# Replacements in a minibinder against a Pseudomonas transcriptional regulator

The target is a helix-turn-helix transcriptional regulator from Pseudomonas.

Target sequence: MLGLQQQTRADKMNQNLLKFETVAAKVQLSRKSIYDKIRNNQFPKPRKLGRASRWIESEINDWIQLLPTSASV

Starting binder: SELQELKNEIKELLKQLSPKYLKRVEKDWEDFQEAFDEVIRNGGAGSGSSKLDRRAIDMAYMIIFDIEDLLAEEAAQ

Predicted complex (target, then binder):
């Protein structure tokens, strides 16, 4: 922690916290759709930061990668 | 309104929690009620059309997530 961290790009992305608006933009879903999915265990739950809620960017990215593709034949 | 519907849902969920779990969400519930009252004082419809509305709606969902998790934890005992 004493300046040793010159982390890889992937490590930096895994530690990023996202506000709701950024999450909604990344996944292109409405506020209601995101919350409904969280209630159904179909979307990453936020972490609490005091009174704020933040999403871990790597969890959002992982969720995106699990979406089915139409490219398979 | 959506905000009023969420507040009502939280009230119903709270009735299902035992006292020990109620204490764990009590502060968040009080904070939400203050935010809800602020929306009403500022003439908001509670529909998510303002920043104040959206903030209160987000708080309500966070409490719902917490209560639903606690209900599942209690049921698993």
């Amino acid at each position: 922690m004493l300046g040793l961290q010159q982390q890889t790009r992937a490590d930096k992305m895994n530690q990023n916290l996202l506000k709701f608006e950024t999450v909604a933009a990344k996944v292109q879903l409405s506020r209601k759709s995101i919350y409904d999915k969280i209630r159904n265990n179909q979307f990453p739950k936020p972490r609490k930061l005091g009174r704020a809620s933040r999403w871990i960017e790597s969890e959002i990215n992982d969720w995106i990668q699990l979406l089915p593709t139409s490219a398979s034949v | 309104s959506e905000l009023q519907e969420l507040k009502n849902e939280i009230k119903e969920l709270l009735k299902q929690l035992s006292p020990k779990y109620l204490k764990r969400v009590e502060k968040d519930w009080e904070d939400f009620q203050e935010a809800f009252d602020e929306v009403i004082r500022n003439g908001g419809a509670g529909s998510g059309s303002s920043k104040l509305d959206r903030r209160a709606i987000d708080m309500a969902y966070m409490i719902i997530f917490d209560i639903e998790d606690l209900l599942a934890e209690e049921a698993a005992q």

All structures and binding outcomes here are computed predictions, not laboratory measurements.

1. What do D58Q, M62F and D69Q do in the binder's third helix? Predicted affinity is far lower. Originally, Asp58 and Asp69 form salt bridges with the target's Arg31 and Lys45, while Met62 rests against its Tyr35, Pro46 and Ser53. The variant cannot be placed reliably, and lost charge, added bulk or both could be responsible.

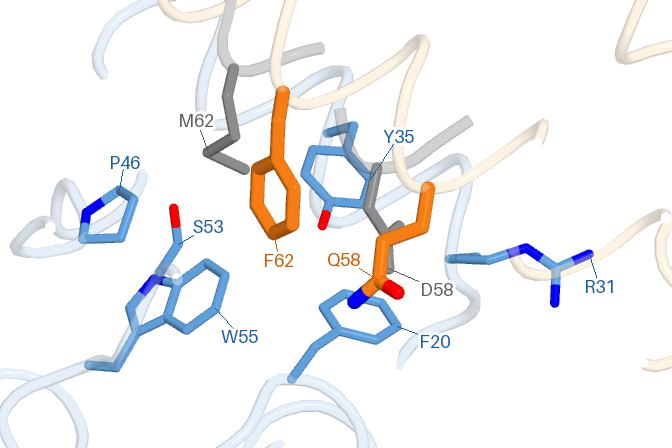
M62F and D58Q near target Arg31, Tyr35, Pro46 and Ser53, with old side chains gray, new ones orange and target residues blue. Throughout, dashed lines are the polar contacts of just the one model drawn; a bond that most other predictions lack is treated as absent in the text.

2. What about D66N, in the same helix? Predicted affinity is about the same, and the replacement is not kept. Neutral asparagine gives up the salt bridge to target Lys48, which suggests that this pairing is dispensable.

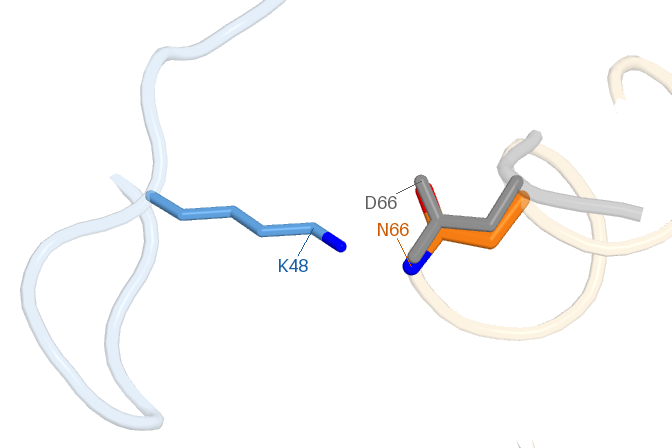
D66N beside target Lys48.

3. How does F65E fare in the third helix? It is predicted to impair binding greatly. The phenylalanine lies against target Tyr35, Ile38 and Arg39, whereas glutamate leaves the complex uncertain. A charged group probably cannot substitute for a ring covering this partly nonpolar surface.

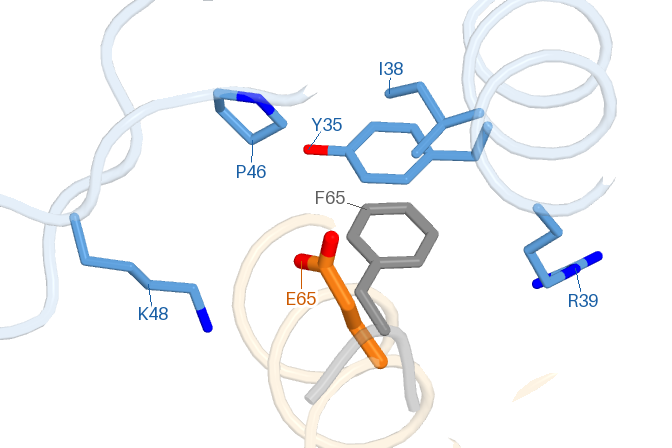
F65E near target Tyr35, Ile38 and Arg39.

4. What if E9R in the first helix joins D58E, Y61K and I64P in the third? The variant is expected to be a much weaker binder. In the starting design, Glu9 and Ile64 meet target Arg39, and Asp58 and Tyr61 meet target Tyr35. No dependable arrangement remains, possibly because of charge reversal or a helix-breaking proline, though no replacement is isolated.

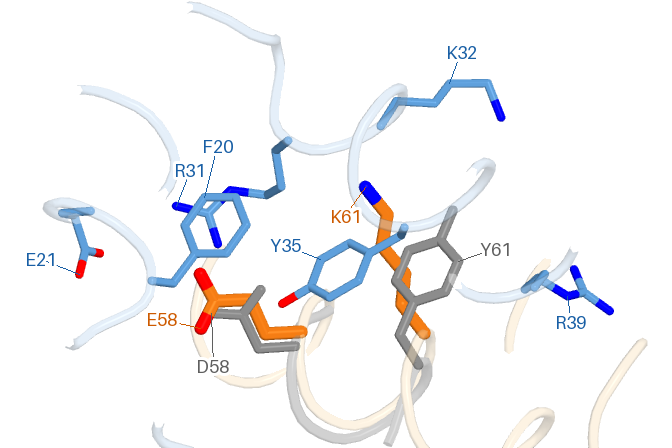
D58E and Y61K overlaid on the earlier pose, near target Arg31 and Tyr35.

5. Does R55E, in the third helix, matter? Predicted binding is essentially unchanged, so Arg55 stays. Neither side chain makes lasting contact with the target, which may be why reversing the charge is tolerated.

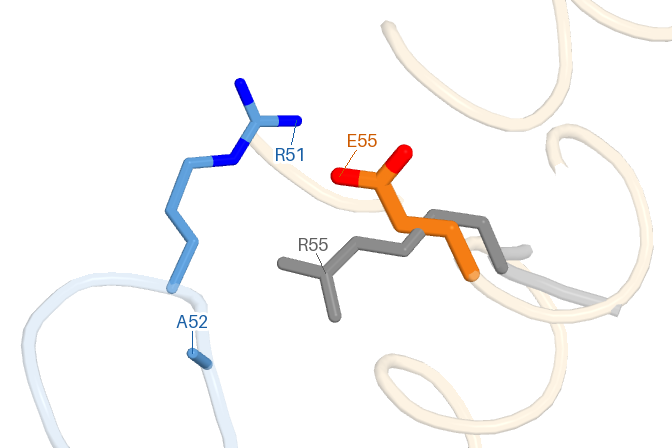
R55E near target Arg51 and Ala52.

6. What follows from R54E, D58Q and F65W along that helix? Predicted affinity is much lower, with no trustworthy placement. Glu54 might relieve the repulsion between Arg54 and target Arg31, but Gln58 cannot keep the salt bridge to that arginine, and tryptophan may crowd target Tyr35 and Ile38. These effects cannot be separated.

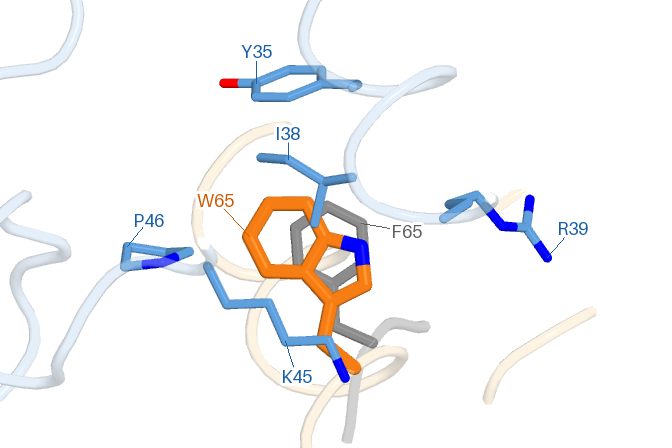
F65W near target Tyr35, Ile38 and Arg39.

7. How about K27L and D28E in the second helix, with R54K and D58N in the third? They are predicted to impair binding severely. Lys27 and Asp28 originally face target Arg51 and Lys48, and Arg54 and Asp58 face target Arg31; the new contacts are unresolved. Losing the charge of Asp58 is again a suspect, but only in company.

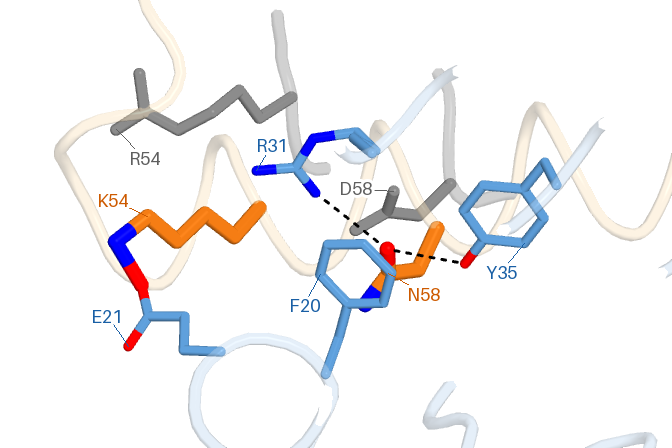
D58N and R54K near target Arg31 and Tyr35.

8. What does I63N do in the third helix? It is predicted to improve binding, giving the best design so far. Neither isoleucine nor asparagine steadily touches the target here, so the contacts do not explain the gain.

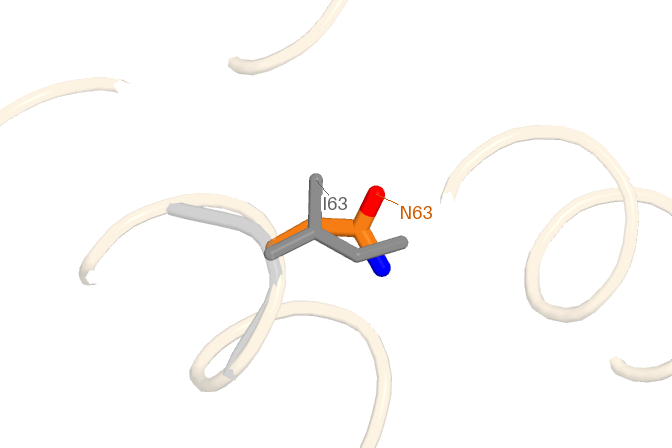
I63N, with no target residue near enough to draw.

9. With Asn63 carried forward, what comes of D31F in the second helix plus I57V, I64Y and F65Y in the third? Predicted affinity is far lower. Beforehand, Asp31 and Ile57 only graze target Arg51 and Arg31, while Ile64 and Phe65 lean on target Arg39. The variant's position is uncertain; perhaps the neighboring tyrosines are too bulky or polar for this patch.

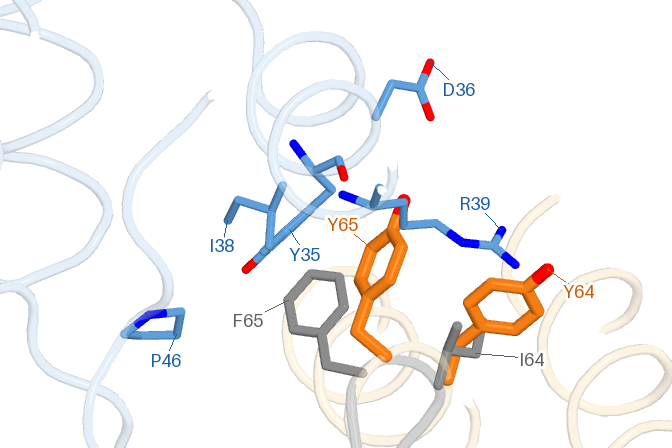
F65Y and I64Y overlaid on the earlier pose, near target Tyr35, Ile38 and Arg39.

10. And E9W, K27G, I57Y and F65E, spread over all three helices? A much weaker binder is expected, and no convincing complex emerges. F65E was damaging alone and may suffice here, although Trp9 also lacks the charge that pairs Glu9 with target Arg39.

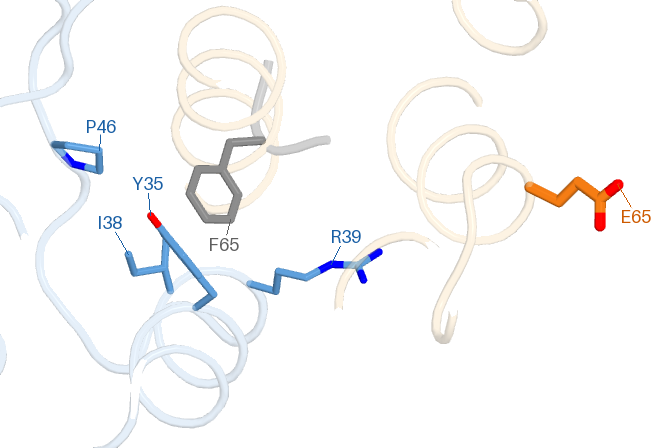
F65E overlaid on the earlier pose, near target Tyr35, Ile38 and Pro46.

11. What happens with E9R, D28S, Y61F and D66S, again across the helices? Predicted affinity is much lower, and the geometry is unclear. Asp28 and Asp66 both pair with target Lys48, so serines may leave it without a partner. Arg9 could also repel target Arg39, and the ring beside target Tyr35 loses its hydroxyl.

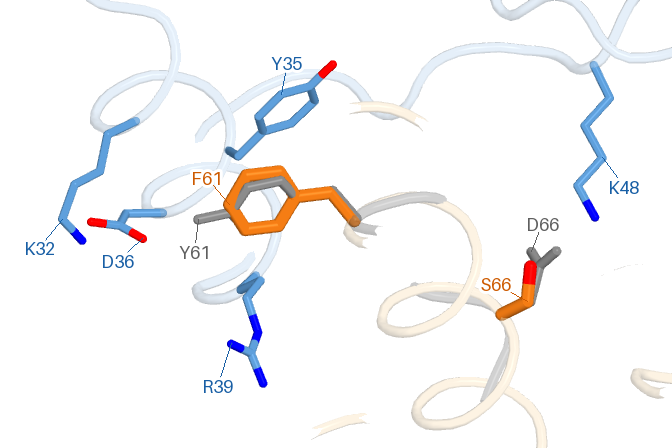
Y61F and D66S overlaid on the earlier pose, near target Tyr35, Arg39 and Lys48.

12. How does E68D, in the third helix, compare? It is predicted to impair binding greatly, leaving no reliable placement. Glu68 forms a salt bridge with target Arg39. Aspartate keeps the charge but is one carbon shorter and less suited to helices, so reach or helix stability may matter.

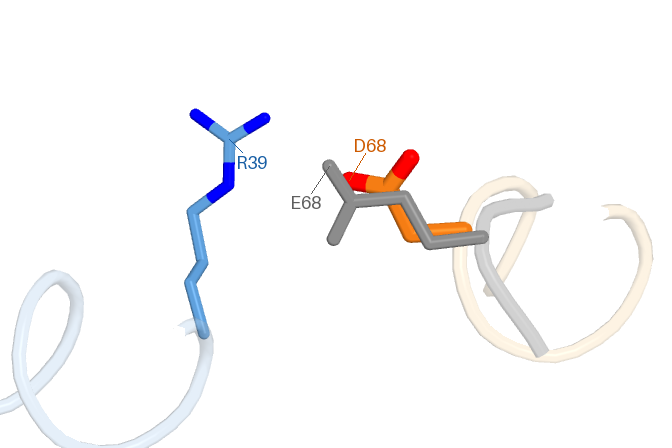
E68D overlaid on the earlier pose, beside target Arg39.

13. What do K51P, M62A and A72I bring to the third helix? The variant is expected to be a far weaker binder, with its contacts undetermined. Met62 lies against target Tyr35 and Pro46, whereas Lys51 and Ala72 have no regular target partner. Lost packing or a backbone disturbed by proline could explain this.

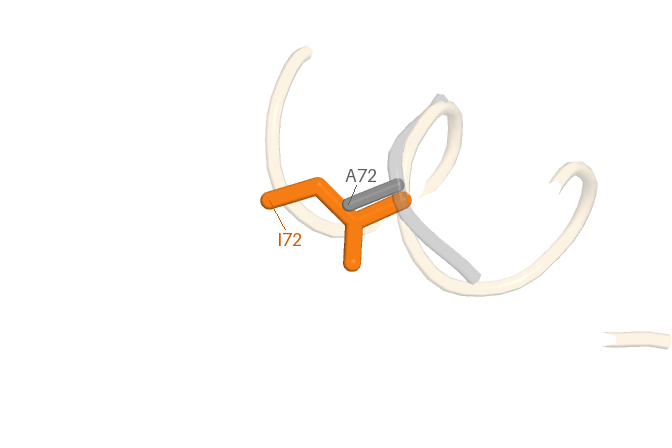
A72I overlaid on the earlier pose, with no target residue nearby.

14. What if M62A and A72I come with R54N instead? Predicted affinity is higher, and this becomes the best design so far. Asn54 still packs against target Arg31, replacing a like-charge encounter with a hydrogen bond, a plausible benefit. Ala62 merely brushes target Ser53, and Ile72 has no steady partner. Elsewhere, Asp31 settles against target Arg51 and Ile64 stops packing against target Arg39. The comparison casts suspicion on the previous trial's proline.

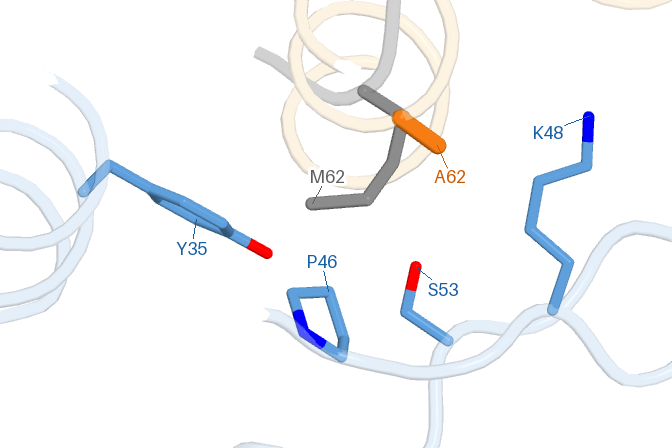
M62A near target Tyr35, Pro46 and Ser53.

15. From there, what about N8R and L13K in the first helix, S49D in a loop and D66I in the third helix? Together they are predicted to improve binding, and all are kept. The contacts offer no explanation: Ile66 loses the salt bridge to target Lys48, Lys13 brings positive charge near target Arg39, and positions 8 and 49 make no lasting contact.

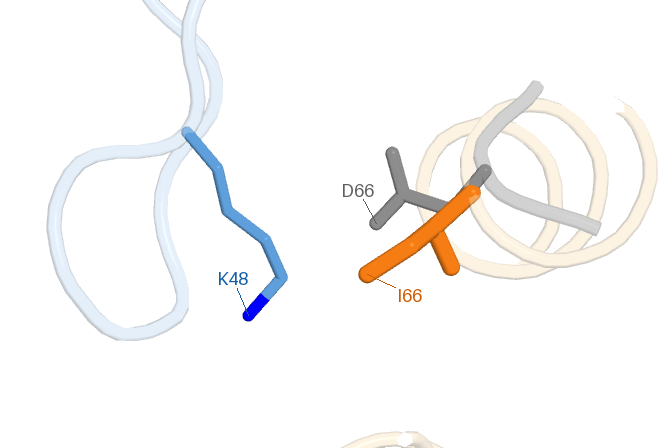
D66I beside target Lys48.

16. What is the effect of I57A in the third helix? Predicted affinity is lower, so Ile57 stays. Both side chains only skim target Arg31, leaving the cause unclear from the contacts.

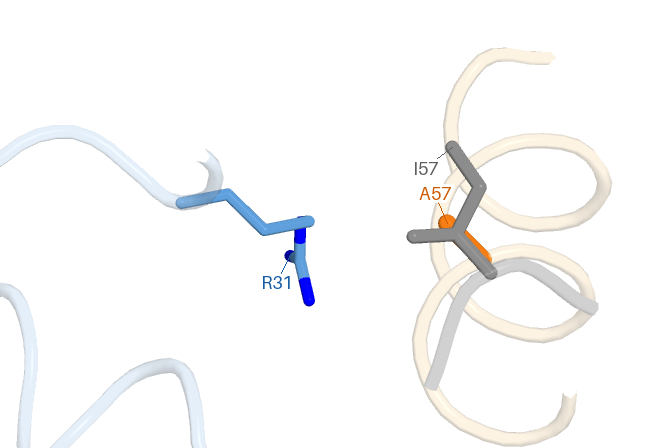
I57A beside target Arg31.

17. How do N54L, M59L and E68Q fare in that helix? A much weaker binder is expected. Leu54 rests against target Arg31 without the hydrogen bond, Leu59 only grazes target Arg51 where methionine packed, and Gln68 loses the salt bridge to target Arg39. Asp58 and Tyr61 also lose packing against target Tyr35 and Arg39, respectively. The E68D result makes position 68 a likely contributor, though it is not isolated here.

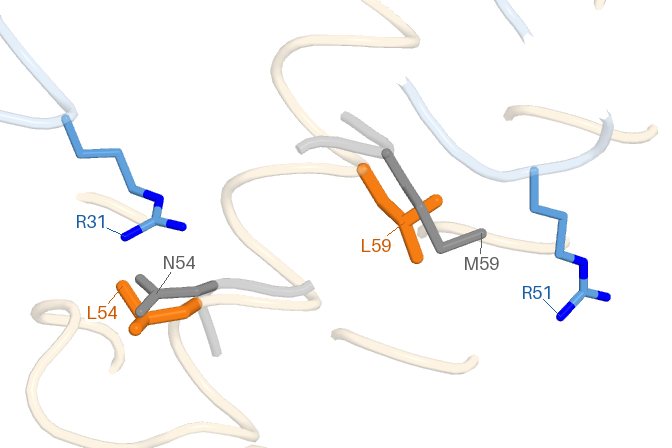
N54L and M59L near target Arg31 and Arg51.

The overall best design comes from trial 15 and carries N8R, L13K, S49D, R54N, M62A, I63N, D66I and A72I. Its predicted affinity is far higher than the starting design's, and its interface is modelled with confidence.

Final binder: SELQELKREIKEKLKQLSPKYLKRVEKDWEDFQEAFDEVIRNGGAGSGDSKLDNRAIDMAYANIFIIEDLLIEEAAQ

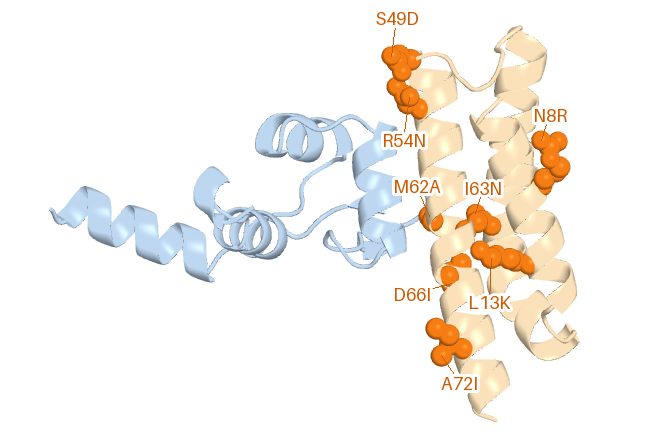
The final complex, with the target pale blue, the binder pale orange and side chains that differ from the start as orange spheres.

What, then, does this target want? The predictions favor a third helix with an aromatic center: Phe65 against target Tyr35, Ile38 and Pro46, and Tyr61 against target Tyr35 and Arg39. Around it, they favor acids facing the target's positive charges: Glu68 and Glu9 at its Arg39, Asp58 at its Arg31, Asp69 at its Lys45, Asp28 at its Lys48 and Asp31 at its Arg51. Single replacements support keeping the binder's Phe65, Glu68 and Ile57, while evidence for the others comes from contacts and combined changes.

The predictions also favor asparagine at binder position 63 and, less certainly, a neutral hydrogen-bonding side chain at 54, while Met62 and Asp66 appear dispensable. They argue against an acid at 65, a shorter acid at 68 or alanine at 57 and, more tentatively, against replacing Asp58 or putting proline in the third helix.